Mutations of a nanobody designed against a thioesterase domain-containing protein

The target is a thioesterase domain-containing protein from Pseudomonadota.

Target sequence: MSERFFEAIAAGKLPPPECAKTLGLEIIAYDLDAHTVELGFDGKPEFANPIGIVQGGFLSAMLDDCMGLASATMMNVGEFAPTLALNVQFHRPAKIGKLKGFGRVTMRGKEIFHLAGELFQDDKLVATANATSLFRKIAL

Starting nanobody (both chains are numbered sequentially, without an antibody numbering scheme): EVQLVESGGGLVQTGDSLRLSCAASGSSIIILSMAWFRQAPGKQRELVARVKWDGSTEYADFAKVRFTISRDTAKQTVYLQMSSLRPEDTAVYYCAVRLSRKTYWGQGTQVTVSS

Folding the sequences together gives this model.
């Protein structure tokens, strides 16, 4: 039987990817009905500019994870959805420290996911994003 | 809306064991990261143990040897196995999760360890 992606995660069957270690990813919770995820991230010192502000590219990678894992609420192991477009707006500077991210599927067409993401620090909105991704199956 | 319900507390003697349970309900949200806290009379609430999504755990120094946190995701339940209990472990034990900038707490379960 095909195993749901988040069932395999919850059972400890999927190792964390290397990019998850880099971003300090923590999966706090998910909702298979609403197709949402809540994640934690580390704004590490090596992500910051000389004045201690986390570079926007790292925040964008965190948001891409939020939206990618949101799409995974609709997928089985062996399915994936590479990002086609990622649009990020930065609202506040992020300091070195923990961040909280949210991802949501806003619409799914035949093979295209439409996704939204939000990133917070200290309960203040830091960045928002929209993305599209293409649903694919691994052919094996 | 998430509800957390603790159970398993009670009055025990020094050296006894107890297993606390915390069940999450009232929502379609599946929680992977949960913690136990405790509050003794006149003291601040303190972390006892945390379990994270990848199965890794974090323990307060007093809990490292004697307590074990575990999770059953299918039941949305987290457990705290407490061994070799001492009078200083007497406290109300709470489970907690932080979602959407709010900390959800259970009602607490009393653990009392007599000499």
């Amino acid at each position: 039987m095909s195993e749901r992606f988040f069932e395999a995660i919850a059972a400890g069957k999927l190792p964390p990817p290397e990019c998850a270690k880099t971003l300090g990813l923590e999966i706090i919770a998910y909702d298979l009905d609403a197709h949402t995820v809540e994640l934690g991230f580390d704004g590490k010192p090596e992500f910051a500019n000389p004045i201690g502000i986390v570079q926007g590219g790292f925040l964008s990678a965190m948001l891409d994870d939020c939206m990618g894992l949101a799409s995974a609420t609709m997928m089985n192991v062996g399915e994936f959805a590479p990002t086609l477009a990622l649009n990020v707006q930065f609202h506040r500077p992020a300091k070195i420290g923990k961040l909280k991210g949210f991802g949501r599927v806003t619409m799914r067409g035949k093979e295209i996911f439409h996704l939204a993401g939000e990133l917070f620090q200290d309960d203040k909105l830091v960045a928002t994003a929209n993305a599209t991704s293409l649903f694919r199956k691994i052919a094996l | 809306e998430v509800q957390l319900v603790e159970s398993g507390g009670g009055l025990v003697q020094t050296g006894d064991s107890l297993r606390l349970s915390c069940a999450a309900s009232g929502s379609s949200i599946i929680i992977l990261s949960m913690a136990w806290f405790r509050q003794a009379p006149g003291k601040q609430r303190e972390l006892v143990a945390r379990v994270k999504w990848d199965g890794s755990t974090e323990y307060a120094d007093f809990a490292k040897v004697r307590f074990t946190i575990s999770r059953d995701t299918a039941k949305q339940t987290v457990y705290l196995q407490m061994s070799s209990l001492r009078p200083e472990d007497t406290a109300v034990y709470y489970c907690a999760v932080r979602l959407s900038r709010k900390t959800y707490w259970g009602q607490g379960t009393q653990v009392t360890v007599s000499s």

All structures and effects described here are computed, not measured, with each outcome coming from a comparison of predicted interfaces.

Trial 1 introduces p.Ser28Arg and p.Leu32Tyr into CDR1 and scores far below the baseline, the best design so far, which at this point is the starting nanobody. Binder Ser28 hydrogen-bonds to target Asp31 and rests against target Asp33. Arginine trades that bond for a backbone one with target Leu32. At binder position 32, tyrosine still lies against target Ala10, Ile27 and Tyr30 but loses leucine's backbone hydrogen bond with target Ile28. Either loss could matter, and neither mutation is kept.

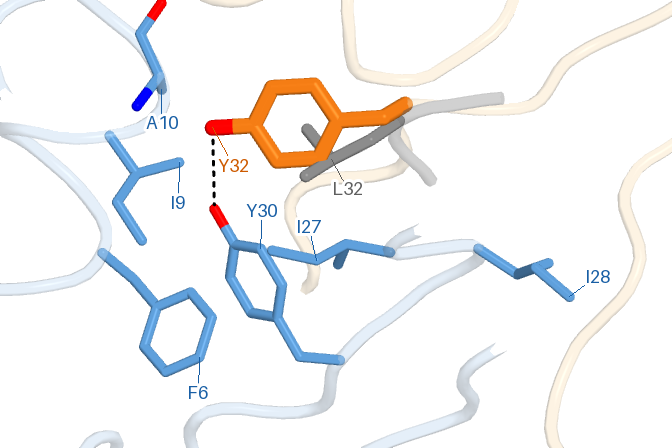
Binder p.Leu32Tyr near target Ala10, Ile27, Ile28 and Tyr30, with the old side chain in gray, the new one in orange and target residues in blue. Here and below, any dashes link polar atoms that lie close in one sampled model; the text follows the consensus of the predictions, so the two can differ.

Trial 2 makes p.Ile31Tyr in CDR1, which is predicted to be strongly deleterious. Binder Ile31 only grazes target Ile28 and Ala29, yet with tyrosine in its place the nanobody cannot be positioned reliably. Such sparse contacts do not explain the result, although the larger ring might disturb the shape of the loop.

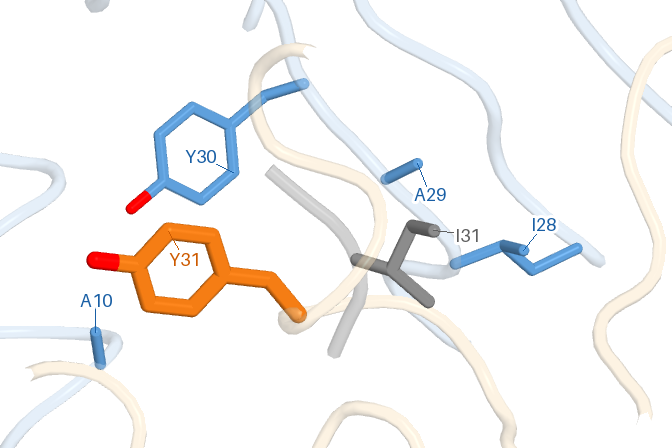
Binder p.Ile31Tyr laid onto the earlier design's pose, near target Ile28, Ala29 and Tyr30.

In trial 3, p.Ser28Asp greatly reduces predicted binding. The hydrogen bond from binder Ser28 to target Asp31 disappears, and the new carboxylate sits close to that of target Asp33. A neutral hydroxyl can donate a hydrogen bond to this acidic patch, whereas another negative charge is probably repelled.

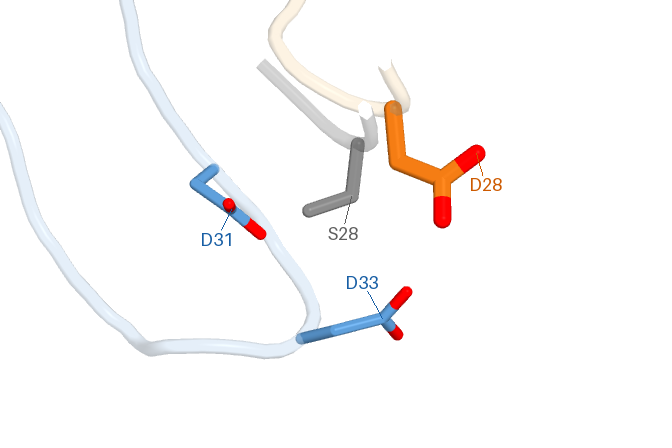
Binder p.Ser28Asp beside target Asp31 and Asp33.

Trial 4 pairs p.Leu32Phe in CDR1 with p.Arg101Thr in CDR3 and scores below the baseline. Binder Phe32 keeps leucine's contacts and also packs against target Ile9 and Ile28. Binder Thr101, however, gives up arginine's packing on target Phe120 and Asp123. Elsewhere, a few new contacts form, but binder Arg98 loses its salt bridge with target Asp123 and binder Ser33 its backbone bond with target Ile28. The cost cannot be divided between the mutations from this trial alone.

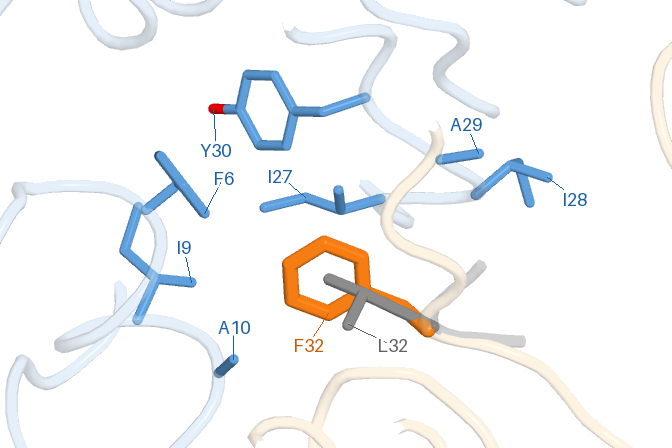
Binder p.Leu32Phe among target Ile9, Ala10, Ile27, Ile28 and Tyr30.

Trial 5 combines p.Leu32Phe with p.Arg101Lys, and the pair is predicted to weaken binding severely. No dependable arrangement of the complex emerges, so there are no new contacts to interpret. Lysine retains the charge of binder Arg101 but lacks its flat guanidinium group, which might suit the ring of target Phe120 better. The accompanying phenylalanine leaves that inference uncertain.

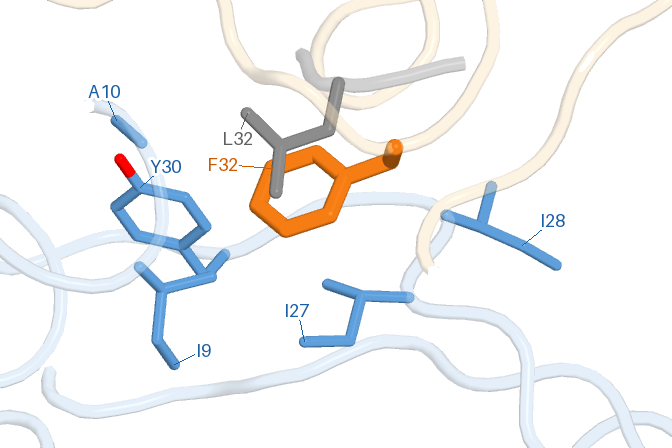
Binder p.Leu32Phe with target Ile9, Ala10, Ile27, Ile28 and Tyr30.

With p.Ser28Lys and p.Ile29Pro in CDR1, trial 6 has reduced predicted binding. Binder Lys28 merely brushes target Asp31 and forms no salt bridge to replace serine's hydrogen bond. Binder Pro29 likewise gives up isoleucine's packing on target Asp31, making only glancing contact with target residues 29 to 31. A complementary charge seems of little use unless the side chain can place it against its partner, though proline may also constrain the loop unfavorably.

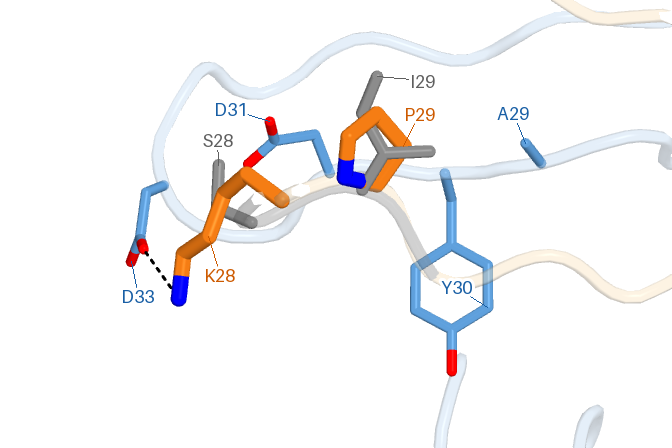
Binder p.Ser28Lys and p.Ile29Pro alongside target Ala29, Tyr30, Asp31 and Asp33.

Trial 7 tests p.Leu32Phe alone, and it is predicted to be deleterious. The ring again adds packing on target Ile9 and Ile28 while preserving the backbone bond with the latter. Nearby, binder Ile30 moves from target Tyr30 to target Leu32, and binder Ser28 gains a backbone bond with that leucine. The extra bulk appears to displace the loop, so touching more of the target need not mean a better fit. This mutation could by itself account for the decline in trial 4.

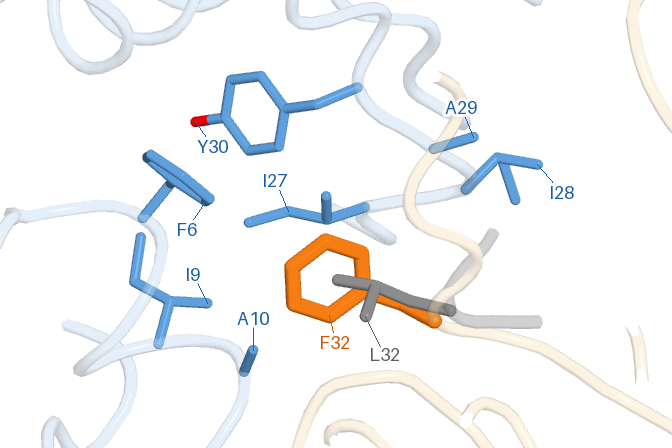
Binder p.Leu32Phe near target Phe6, Ile9, Ala10, Ile27, Ile28 and Tyr30.

Trial 8, carrying p.Ile30Val in CDR1 and p.Leu99Phe in CDR3, scores below the baseline. Binder Val30 preserves both the backbone hydrogen bond and the packing with target Tyr30. Binder Phe99, like leucine before it, only skims target Ile28 and Glu38. The clearer change is at binder Ser33, which loses its hydrogen bond to target Glu26 and its hold on target Ile28. That indirect loss may explain the result, although neither mutation is isolated.

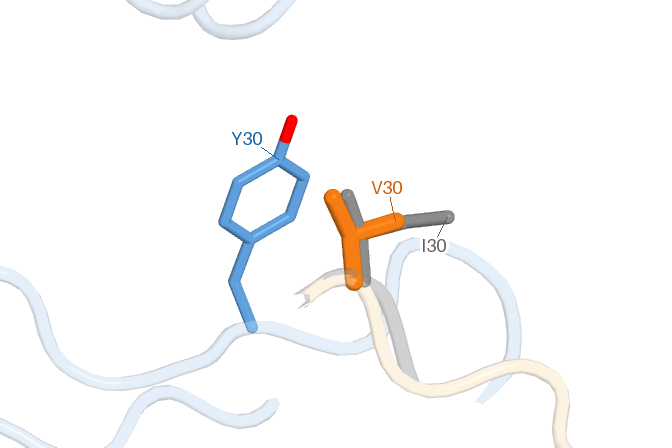
Binder p.Ile30Val next to target Tyr30.

Trial 9 brings together p.Ser28Asp and p.Leu32Phe, and predicted binding falls sharply. The binding orientation is too uncertain to assign contacts. Each mutation is unfavorable alone, and the combination presumably adds repulsion at target Asp33 to crowding near target Ile27 and Tyr30.

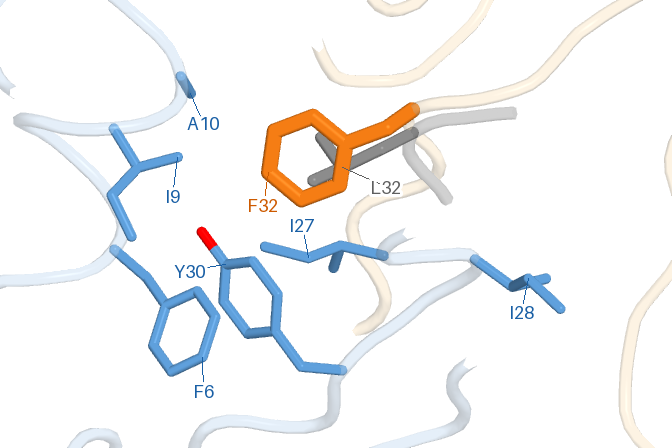
Binder p.Leu32Phe with target Phe6, Ile9, Ala10, Ile27, Ile28 and Tyr30.

In trial 10, p.Ser100Phe in CDR3 is predicted to be neutral. The backbone hydrogen bond from binder position 100 to target Glu38 persists, and the new ring settles against target Phe102 and Phe120. This surface apparently has room for an aromatic group, but the contacts do not show why the added packing brings no benefit. The baseline retains serine.

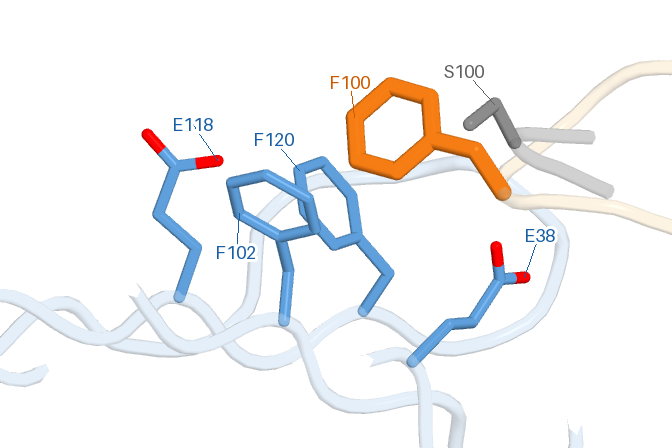
Binder p.Ser100Phe near target Glu38, Phe102, Glu118 and Phe120.

Trial 11 makes p.Ser28Leu and p.Leu99Ser, which together are predicted to be strongly deleterious. The complex is not modelled with any confidence. Leucine at binder position 28 has no hydroxyl to offer target Asp31, while serine at binder position 99 removes a hydrophobic side chain lying loosely near target Ile28, Ala29 and Glu38. Either could contribute.

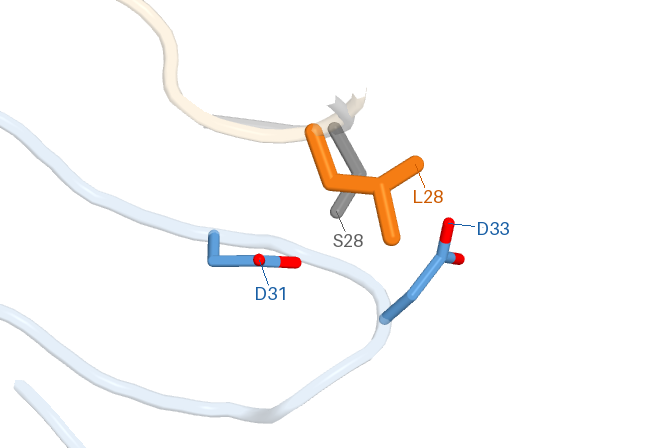
Binder p.Ser28Leu beside target Asp31 and Asp33.

Trial 12, with p.Leu32Tyr and p.Arg101Tyr, scores far below the baseline. Again the nanobody finds no reliable placement. Tyrosine puts a bulky, polar-tipped ring into the largely hydrophobic site of binder Leu32, and at binder position 101 it removes a positive charge near target Asp123. The result agrees with the other aromatic substitutions at position 32, without separating the two effects.

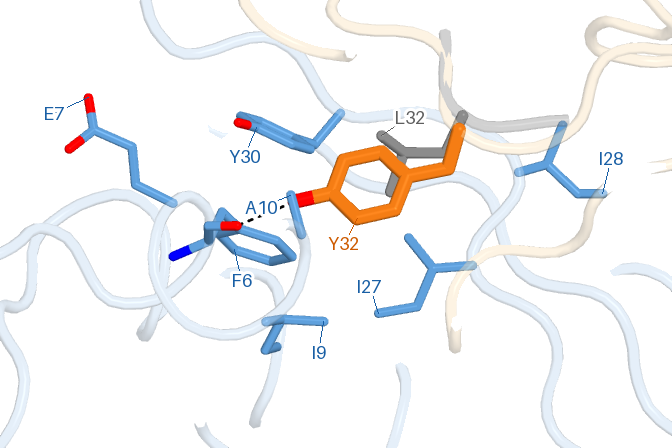
Binder p.Leu32Tyr near target Ile9, Ala10, Ile27, Ile28 and Tyr30.

In trial 13, p.Ser33Arg in CDR1 is predicted to strengthen binding. Binder Ser33 hydrogen-bonds to target Glu26 and contacts target Ile28 through both packing and a backbone bond. Arginine forms a salt bridge with Glu26 and packs along both of these strand residues. The charge pair probably outweighs the loss of the backbone bond in this model, and of the packing of binder Ser28 on target Asp33 and binder Leu32 on target Ala10. This design becomes the baseline.

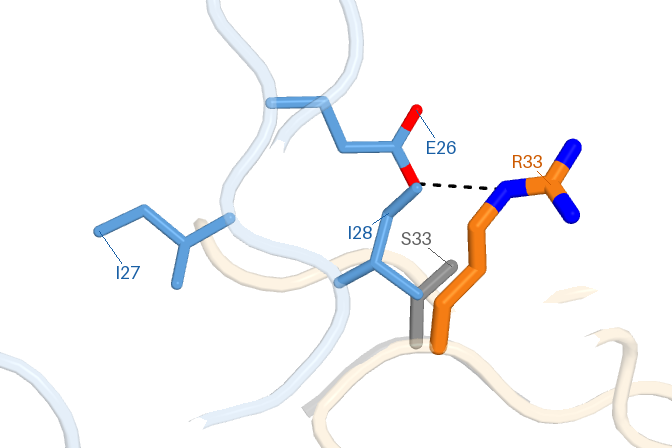
Binder p.Ser33Arg with target Glu26, Ile27 and Ile28.

Trial 14 adds p.Leu99Asn and p.Ser100Gln to CDR3 and scores far below the new baseline. There, binder Ser100 makes backbone hydrogen bonds to target Glu38 and Lys100 and packs on target Phe102. In the variant the nanobody shifts, so that binder Gln100 bonds to target Tyr30 and Asp31, which binder Asn99 lightly touches. CDR1 is displaced as well: binder residues 28 and 29 leave target Asp31, and binder Ile30 reaches target Phe6 and Glu7. The new polar contacts appear to be a poor exchange for the original arrangement, and both mutations are dropped.

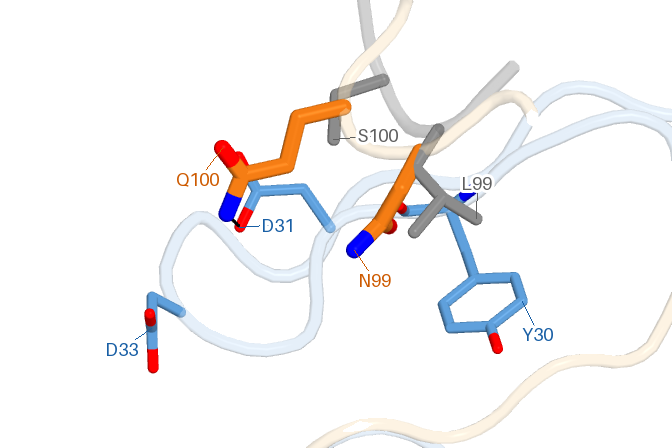
Binder p.Ser100Gln and p.Leu99Asn near target Tyr30, Asp31 and Asp33, with the old binder laid onto the new pose.

Trial 15 introduces p.Arg98Asn and p.Thr103His in CDR3, and predicted binding is improved. Binder Arg98 forms a salt bridge with target Asp123 but also lies close to the positive charge of target Lys100. Neutral asparagine removes both interactions, making only faint contact with target Ile28, Glu38 and Lys100. Neither threonine nor histidine at binder position 103 touches the target consistently here. Relief of repulsion is a plausible explanation, although the mutations are not tested separately. Both join Arg33 in the baseline.

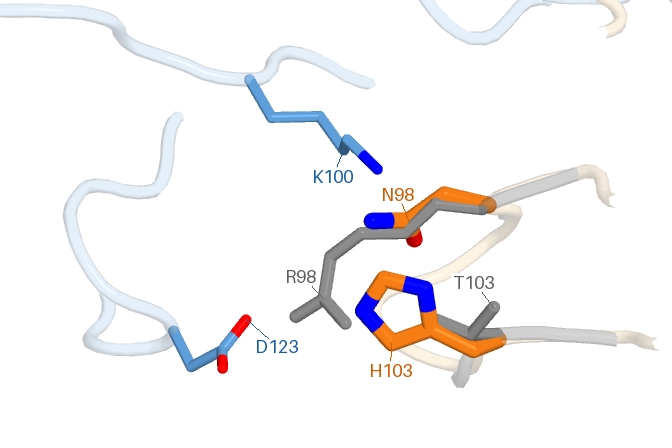
Binder p.Arg98Asn and p.Thr103His with target Lys100 and Asp123.

Trial 16 makes p.Ser28Thr and p.Ile30Val, leaving predicted binding essentially unchanged. Binder Thr28 supplies a hydroxyl to target Asp31 and rests on target Asp33, just as serine does in the current baseline. Binder Val30 maintains its backbone bond and packing with target Tyr30. Both conservative changes seem tolerated, which makes phenylalanine at binder position 99 the likelier problem in trial 8. The baseline stays as it is.

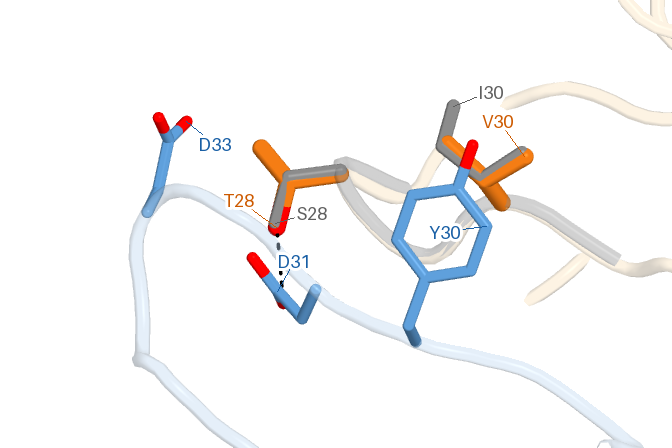
Binder p.Ser28Thr and p.Ile30Val alongside target Tyr30, Asp31 and Asp33.

In trial 17, p.Ser28Thr with p.Asn98Asp is predicted to be beneficial. Binder Thr28 again reproduces serine's contacts, while binder Asp98 forms a salt bridge with target Lys100. Binder Leu99 gains a backbone hydrogen bond to that lysine and packs on target Glu38, and binder Arg33 no longer lies close to the lysine's like charge. Binder Ile29 moves from target Asp31 to Ala29, and binder Arg101 leaves target Asp123. The progression from positive to neutral to negative at position 98 suggests that charge complementarity drives the gain, though aspartate is never tested alone. Both mutations are kept.

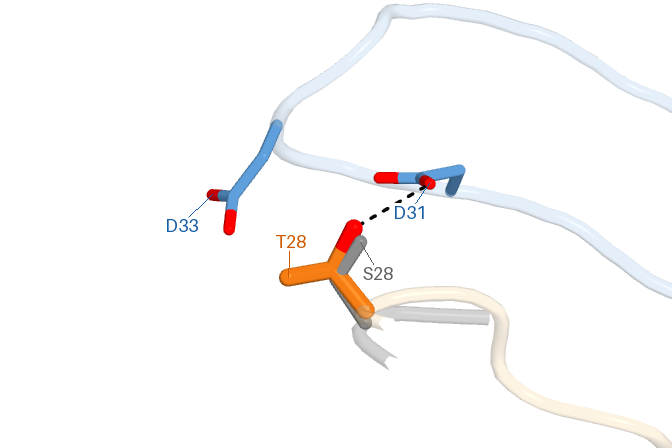
Binder p.Ser28Thr beside target Asp31 and Asp33.

The design from trial 17 is the best overall, scoring far above the starting nanobody with a confidently predicted interface. It differs from the start by p.Ser28Thr, p.Ser33Arg, p.Arg98Asp and p.Thr103His.

Final nanobody: EVQLVESGGGLVQTGDSLRLSCAASGSTIIILRMAWFRQAPGKQRELVARVKWDGSTEYADFAKVRFTISRDTAKQTVYLQMSSLRPEDTAVYYCAVDLSRKHYWGQGTQVTVSS

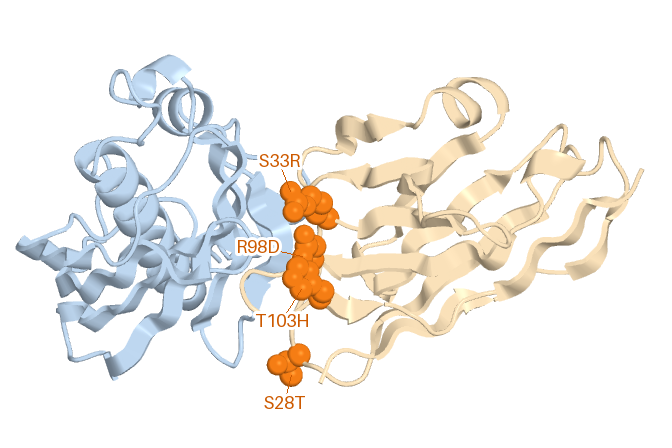
The whole final complex, with the target in pale blue, the binder in pale orange and the side chains that differ from the start as orange spheres.

The predictions favor a binder whose CDR1 lies along the target strand from Glu26 to Asp31, with backbone hydrogen bonds from binder positions 30, 32 and 33 to target Tyr30 and Ile28. Binder position 28 suits a small hydroxyl side chain, serine or threonine, facing target Asp31. Position 30 appears to accept isoleucine or valine, position 31 prefers isoleucine to tyrosine, and position 32 does best with leucine against target Ile27 and Tyr30. In CDR2, binder Trp53 covers target Ile9, Pro16, Glu26 and Ile27, although it is never varied.

The predictions also favor well-placed opposite charges. Target Glu26 pairs with binder Arg33 and the unvaried Lys52, and target Lys100 with binder Asp98. In the final model, binder Arg101 forms a salt bridge with target Glu118 and packs on Phe120, while binder His103 hydrogen-bonds to target Asp123. Binder Leu99 and Ser100 hold CDR3 against target Glu38 and Lys100, with phenylalanine tolerated at binder position 100. The features to avoid are aromatic bulk at binder positions 31 and 32, an acid at position 28 and probably a positive charge at position 98. Larger residues lacking a hydroxyl at position 28 and replacements of binder Ile29, Leu99 or Arg101 also fare poorly, although these are seen only in combination with other mutations.